# Recognition of the copper chaperone PCu(A)C by a minibinder

The starting design is a 92-residue minibinder that lays a strand and several helices against PCu(A)C, a copper chaperone from an Acetobacteraceae bacterium. All structures and binding outcomes here come from prediction rather than experiment.

Target sequence: MRRFACLAATLLAASPALAQTNGLEVAHAWSRPAAAGRVGVVYLTVTDSGTPDRLTGASSPVAEKAELHQSATVNGVATMRPVDGVPVAPGAPAVLGPGGYHLMLRGLKRPLAAGQSFPLTLNFAKAGTLTTTVTVAPFSAAAAGDMNGMGAMHHR

Starting design: QPLSEEERRGAEEFEAFQEAQREAERYLRENPDFRREFVTVDEDENGVKTVAINLRLFRRLIEIAAKKLGRPLSPAEIEMLAAVLDYDFLQQ

Backbone model:
Amino acid sequence: MRRFACLAATLLAASPALAQTNGLEVAHAWSRPAAAGRVGVVYLTVTDSGTPDRLTGASSPVAEKAELHQSATVNGVATMRPVDGVPVAPGAPAVLGPGGYHLMLRGLKRPLAAGQSFPLTLNFAKAGTLTTTVTVAPFSAAAAGDMNGMGAMHHR
Amino acid sequence: QPLSEEERRGAEEFEAFQEAQREAERYLRENPDFRREFVTVDEDENGVKTVAINLRLFRRLIEIAAKKLGRPLSPAEIEMLAAVLDYDFLQQ
Repeated sequence: MRRFACLAATLLAASPALAQTNGLEVAHAWSRPAAAGRVGVVYLTVTDSGTPDRLTGASSPVAEKAELHQSATVNGVATMRPVDGVPVAPGAPAVLGPGGYHLMLRGLKRPLAAGQSFPLTLNFAKAGTLTTTVTVAPFSAAAAGDMNGMGAMHHR
Repeated sequence: QPLSEEERRGAEEFEAFQEAQREAERYLRENPDFRREFVTVDEDENGVKTVAINLRLFRRLIEIAAKKLGRPLSPAEIEMLAAVLDYDFLQQ
């Protein structure tokens, strides 16, 4: 009169930990060496395989503040300004690299020396936060996203 | 344990950049007419500042720093000099 022993072998494929990022991934986060009390510059790429989002800010324990900036060049004038965010979507990564968007670390609490690493937390409008590790490259290292090492071909 | 060749070279490269940076900062401090043409800071109605740099005069500044070093600046040195100047002017 007693049932059973149906062990339900539950094999739900667990979503990988990346599902917590809503398809956002940070690649090639790096910076150049910098002195304490000065500015640091961080470059990185955010790819998106999920819903569109915006990179809105960042923080790191190594600095007093982190700001998103954009550079542009028009008619022999380079402009630089803080920006509220960088859009990211499938097929449209957020690229922070020389000559474009970049992340400024203001008020460095310690020097950034080649070979060191430090944590960086990125803020997204929809996904919330995502923490990555920034590697301090040798000063003359080429930009991380440039496989040719010559980033800027002559444009003339 | 002695520094690797890569670590030693990296430290020397950063020291050279810091020398170029100091020379550029010195020149801007000592030449207010040049500085006035070199950089403009505009502020919008929300207090957001845009730094505008005359690239012809930036090239002159790079040459002045290169003369101090006795060699041309590398692409990394030029990039970082631009980034530091952007930060400094935004604080003004």

The binder's second strand runs alongside a target strand, with backbone hydrogen bonds from binder V51 and I53 to target M80 and A78. Binder L55, in helix 3, continues the pattern to target G76. From helix 1, F14 rests on the target's P33–A35 loop, F14 and F17 meet target F139, and E25 forms a salt bridge with target R38.

Helix 4 crosses the target's sheet. Its A76, E77 and M80 gather around target F139, its E79 pairs with target R32, and its Y87 lies against target V39, M104 and R106. Both chains begin with a methionine at position 80. Each mutant is made from the running best and compared with it.

## 1. F17L+E25D+R56K

F17L+E25D+R56K is predicted to weaken binding, so the starting design remains the running best. In helix 1, leucine loses the contact that F17 makes with target F139, and the shorter aspartate gives up the salt bridge to target R38. In helix 3, K56 loses a faint touch on target G76. Binder E13 also loses its hydrogen bond to target S140. Reduced reach from helix 1 is a plausible cause, though no change is tested alone.

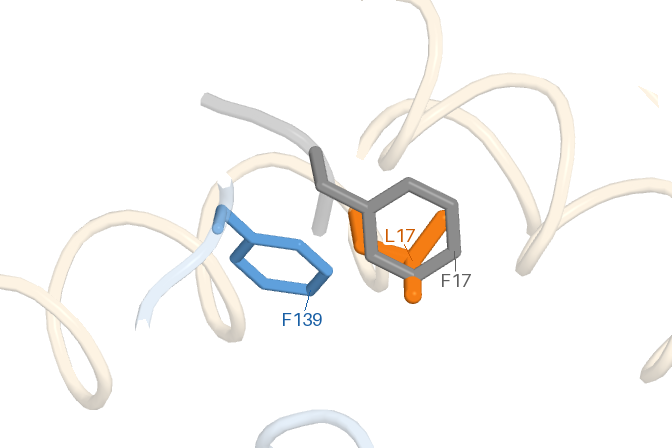
F17L beside target F139, with the old side chain in gray, the new one in orange and the target in blue. Only one of the repeated predictions is pictured each time, with dashes for its possible hydrogen bonds; the description keeps to bonds found in a majority of the models.

## 2. K49W+L55Y+A82V

The combination K49W+L55Y+A82V is predicted to be harmful and is dropped. Binder L55 lies along target G76, V77 and A78, whereas tyrosine touches only G76 and loses the backbone hydrogen bond to it. Binder positions 49 and 82 stay marginal to the interface. The bulky ring may disturb the end of the strand pairing, but the other changes could share the blame.

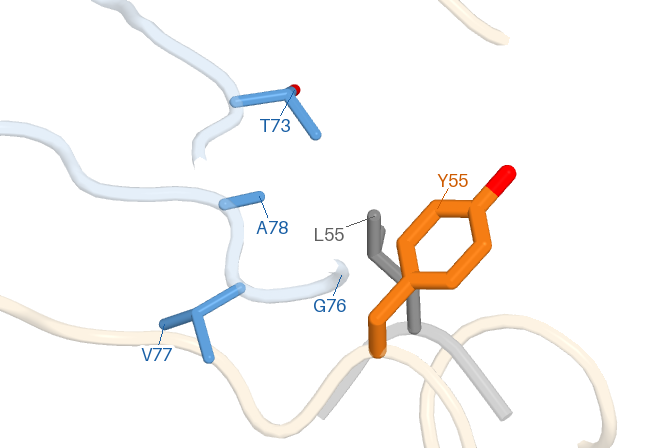
L55Y with target T73, G76, V77 and A78.

## 3. I53F

I53F is predicted to be harmless but brings no gain, and isoleucine stays. Either residue makes the backbone hydrogen bond from strand 2 to target A78. This position probably works mainly through its main chain, leaving room for a different hydrophobic side chain.

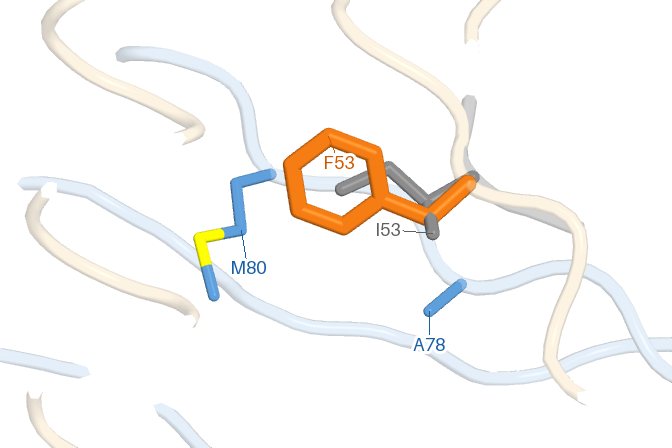
I53F near target A78 and M80.

## 4. A83L

A83L is predicted to strengthen binding, and this mutant becomes the running best. From helix 4, alanine only grazes target V41 and M104. Leucine settles against both and reaches target H102, while binder Y87 gains a hydrogen bond to target E67. The longer nonpolar side chain appears to fill space over the sheet that a methyl group leaves empty.

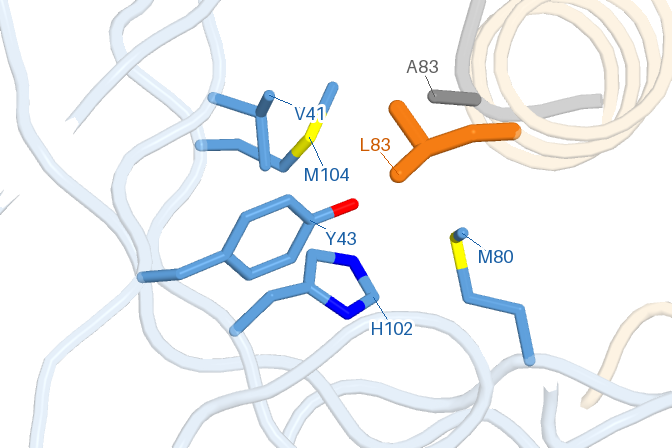
A83L among target V41, Y43, M80, H102 and M104.

## 5. E79I

With E79I, binding is predicted to weaken, so glutamate is retained. This helix 4 residue forms a salt bridge with target R32, accepts a hydrogen bond from target Y43 and touches target P98. Isoleucine can make neither polar interaction and merely brushes target P98 and M150. The bond from binder Y87 to target E67 also disappears. A carboxylate seems better matched to this polar patch than a hydrocarbon.

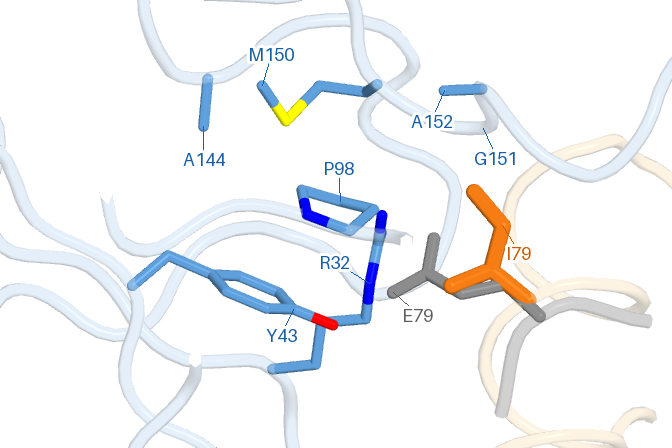
E79I with target residues including R32, Y43, P98 and M150.

## 6. E77Q

E77Q is predicted to be helpful and joins A83L in the running best. Both side chains lie against target F139 from helix 4, and binder M80 loses its contact with target R32, so the contacts do not explain the gain. One possibility is that a neutral amide is easier than a charged carboxylate to shield from water beside an aromatic ring.

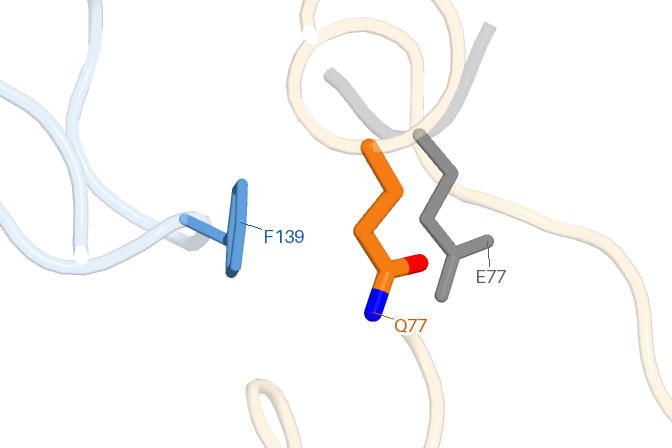
E77Q next to target F139.

## 7. L83R

The change L83R is predicted to be harmful, and leucine stays. Arginine still reaches target H102 and M104 but loses V41. Elsewhere, binder Y87 gains a hydrogen bond to target R106, while binder E13 loses one to target S140. Taken with the alanine result, this suggests that position 83 needs nonpolar character as well as size.

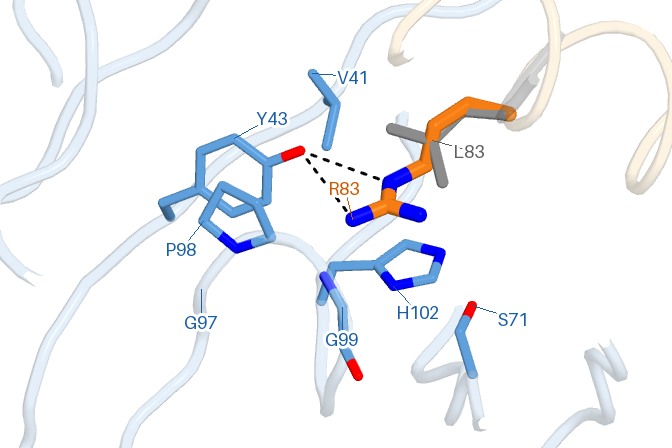
L83R with target residues including V41, Y43, S71 and H102.

## 8. G10A+M80F+D86K

Together, G10A+M80F+D86K are predicted to strengthen binding, and all three enter the running best. In helix 4, F80 keeps the methionine's contacts with target V41 and F139 and adds R32, while K86 lies against target M80 as the aspartate does. In helix 1, A10 comes just within reach of target A114 and P138.

Packing also spreads, with binder V51 and L83 meeting target M80 and binder V84 meeting target V39. A phenyl ring suits a site lined by valine, phenylalanine and arginine, which makes F80 an attractive explanation, but its share cannot be separated from the others.

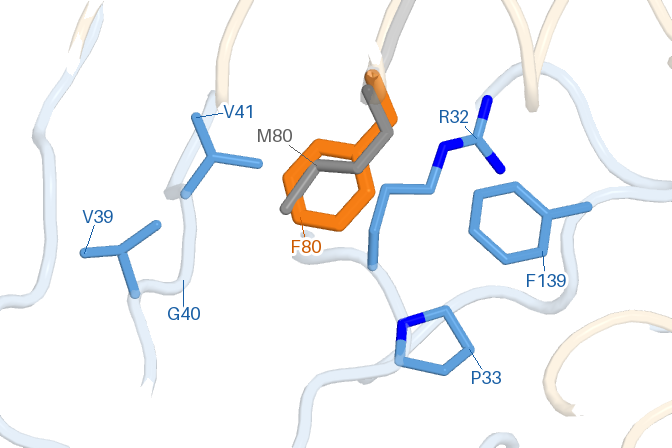
Binder M80F amid target R32, P33, V39, G40, V41 and F139.

## 9. E13T+Q77N+L83I

E13T+Q77N+L83I is predicted to weaken binding and is set aside. Where L83 touches target V41, M80, H102 and M104, isoleucine keeps only M104. In helix 1, T13 holds on to target F139 but loses S140, and in helix 4, N77 still meets F139. Isoleucine branches closer to the backbone and may fit the sheet less well than leucine, although the accompanying changes leave that uncertain.

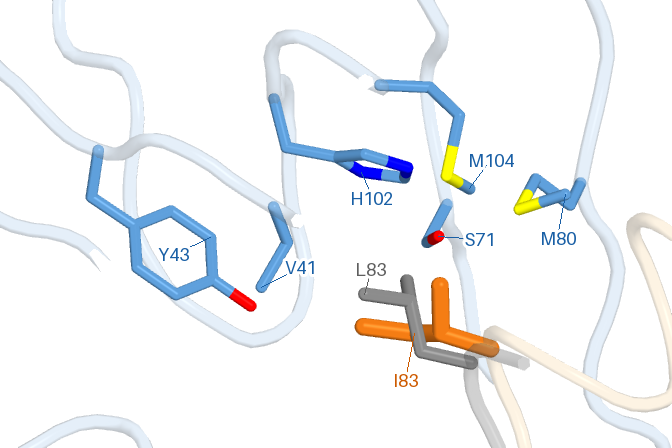
L83I with target V41, Y43, S71, M80, H102 and M104.

## 10. F14I

Predicted binding is about the same with F14I, and the running best stands. Isoleucine preserves the contacts of helix 1 with target P33, A34 and A35 and adds A113. Its neighbor E13 trades target S140 for P33 and P138. The loop apparently accepts a hydrophobic partner with or without a ring.

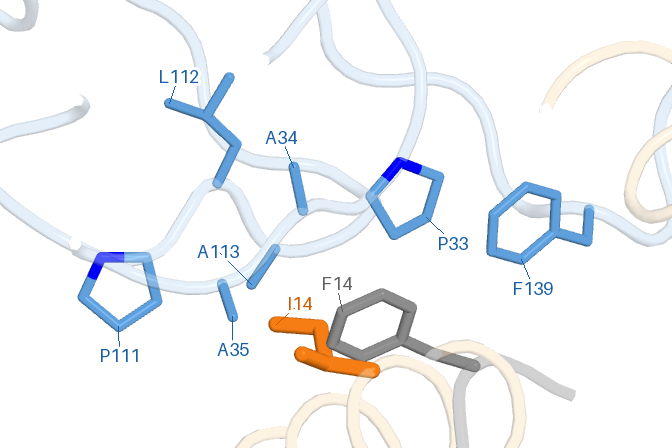
F14I beside target residues including P33, A34, A35 and A113.

## 11. K86A

K86A is predicted to be harmless, though it is not adopted. Alanine still touches target M80. Binder E79 regains its salt bridge with target R32, while binder V51 and I53 lose some packing against the target strand. Lysine's charge and long chain seem to add little at this helix 4 position.

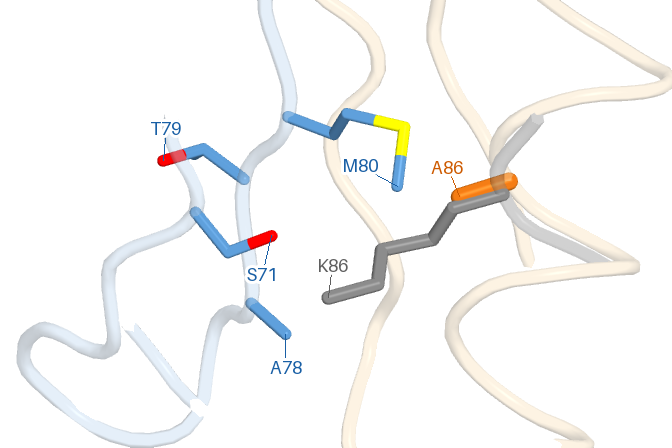
K86A near target S71, A78, T79 and M80.

## 12. Y87K

The mutant Y87K is predicted to bind more weakly and is discarded. Tyrosine spreads from helix 4 across target V39, E67, H69, M80, M104 and R106, with a hydrogen bond to E67. Lysine keeps only H69, M104 and R106, and brings its positive charge close to that arginine. Binder L83 and V84 lose contacts too. The cost probably combines lost ring surface, the missing hydrogen bond and charge repulsion.

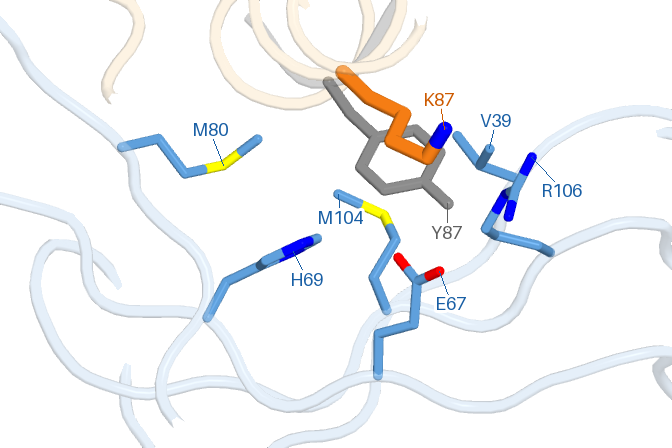
Y87K among target V39, E67, H69, M80, M104 and R106.

## 13. A52S

A52S is predicted to be neutral, so alanine remains. Both residues sit in strand 2 and only skim target V77, A78 and T79. With so little contact, an added hydroxyl presumably has little to gain or disturb.

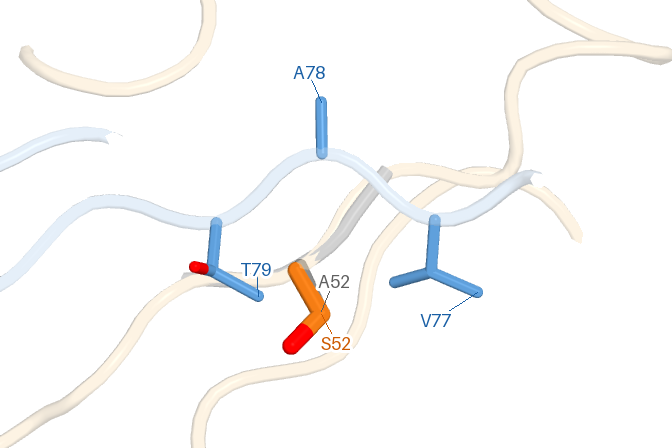
A52S alongside target V77, A78 and T79.

## 14. E13K

Reversing a charge with E13K is predicted to be harmless, and the running best is unchanged. Glutamate touches target F139 and S140 and hydrogen-bonds to the S140 backbone, whereas lysine simply rests against S140. Neither that bond nor the negative charge appears essential at this point on helix 1.

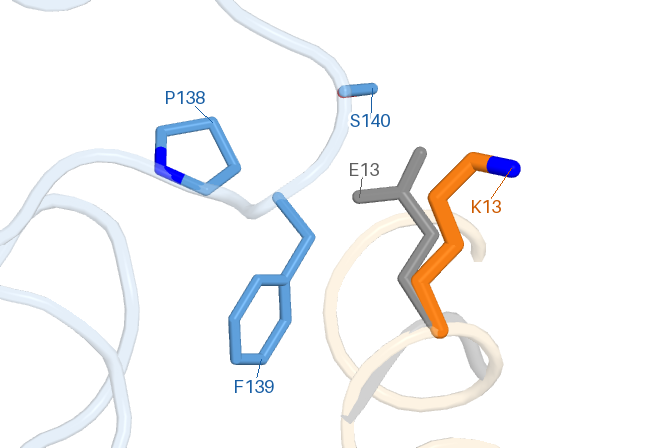
E13K by target P138, F139 and S140.

## 15. L55V+V84L+D88N

L55V+V84L+D88N leaves predicted binding roughly level and is not carried forward. V55 retains the contacts with target G76, V77 and A78, including the backbone bond that is lost in the tyrosine mutant. In helix 4, L84 still meets target V39, and N88 loses only a glancing contact with target R38. These conservative changes seem to preserve the fit, though opposing effects could be cancelling.

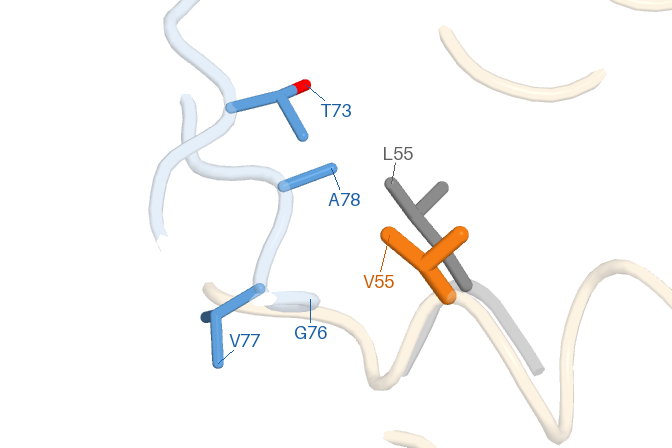
L55V with target T73, G76, V77 and A78.

## 16. K86E

K86E is predicted neither to strengthen nor to weaken binding, and lysine is kept. Glutamate maintains the contact with target M80 and adds a hydrogen bond to its backbone, without evident benefit. Since lysine, alanine and glutamate fare alike here, a positive charge at position 86 is unlikely to explain the gain in mutant 8.

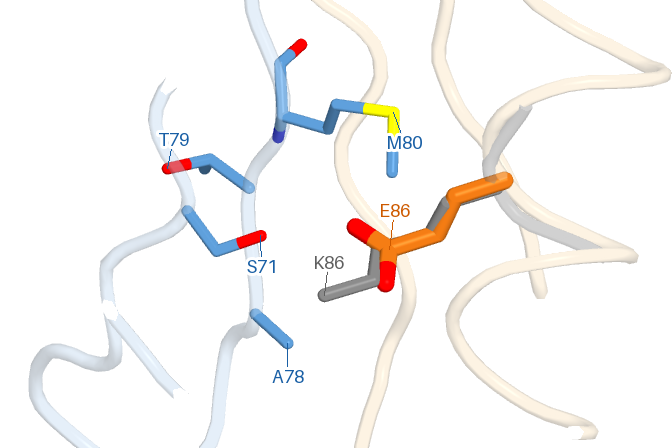
K86E near target S71, A78, T79 and M80.

## 17. Q77M

The change Q77M is predicted to be harmless and does not displace the running best. Methionine lies against target F139 just as glutamine does. Their similar showing fits the idea that E77Q helps by removing a charge, with no particular need for the amide.

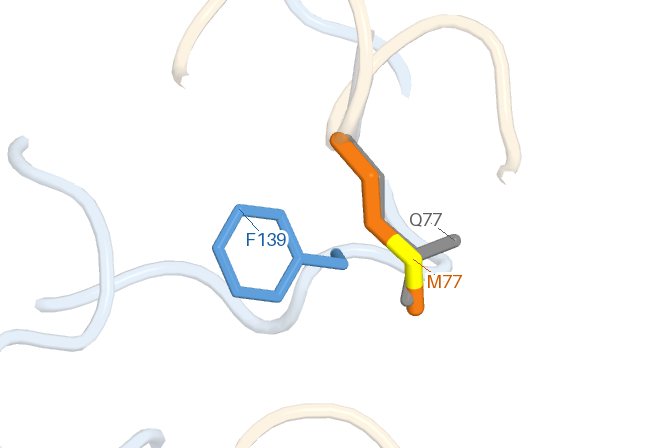
Q77M next to target F139.

## 18. A52G

With A52G, predicted binding is essentially unchanged, and alanine is retained. Glycine has the same light contact with target V77, A78 and T79. Alanine, serine and glycine all serve, suggesting that this side chain contributes little to the strand pairing.

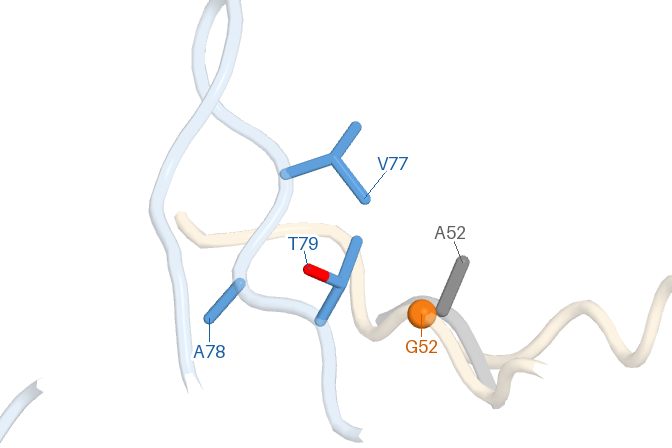
A52G alongside target V77, A78 and T79.

## The final design and what the target favors

The overall best is mutant 8, which carries G10A+E77Q+M80F+A83L+D86K. It is predicted to bind far better than the starting design, and its interface is modelled with confidence.

Final design: QPLSEEERRAAEEFEAFQEAQREAERYLRENPDFRREFVTVDEDENGVKTVAINLRLFRRLIEIAAKKLGRPLSPAQIEFLALVLKYDFLQQ

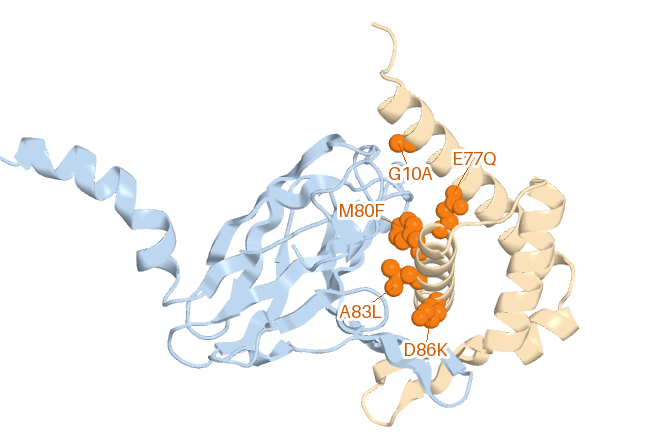
The final complex, with the target in pale blue, the binder in pale orange and the side chains that differ from the start as orange spheres.

The predictions favor a helix 4 that covers the target's sheet with well-fitted side chains. The clearest preferences are leucine at binder position 83, over target V41, H102 and M104, and tyrosine at 87, offering a broad ring and a hydrogen bond to target E67. Glutamate is favored at 79, near target R32 and Y43, and an uncharged glutamine or methionine at 77, beside target F139.

Mutants with several changes give weaker support for phenylalanine at binder positions 17 and 80, glutamate at 25, and leucine or valine at 55. The backbone bonds from binder V51, I53 and L55 persist in the final design and appear worth preserving. Binder positions 13, 52 and 86 are permissive, while 14 and 53 accept either isoleucine or phenylalanine.

The predictions argue against alanine or arginine at 83, lysine at 87, a nonpolar isoleucine at 79 and a negative charge at 77. More tentatively, they disfavor isoleucine at 83, a bulky ring at 55 and shorter side chains at 17 and 25.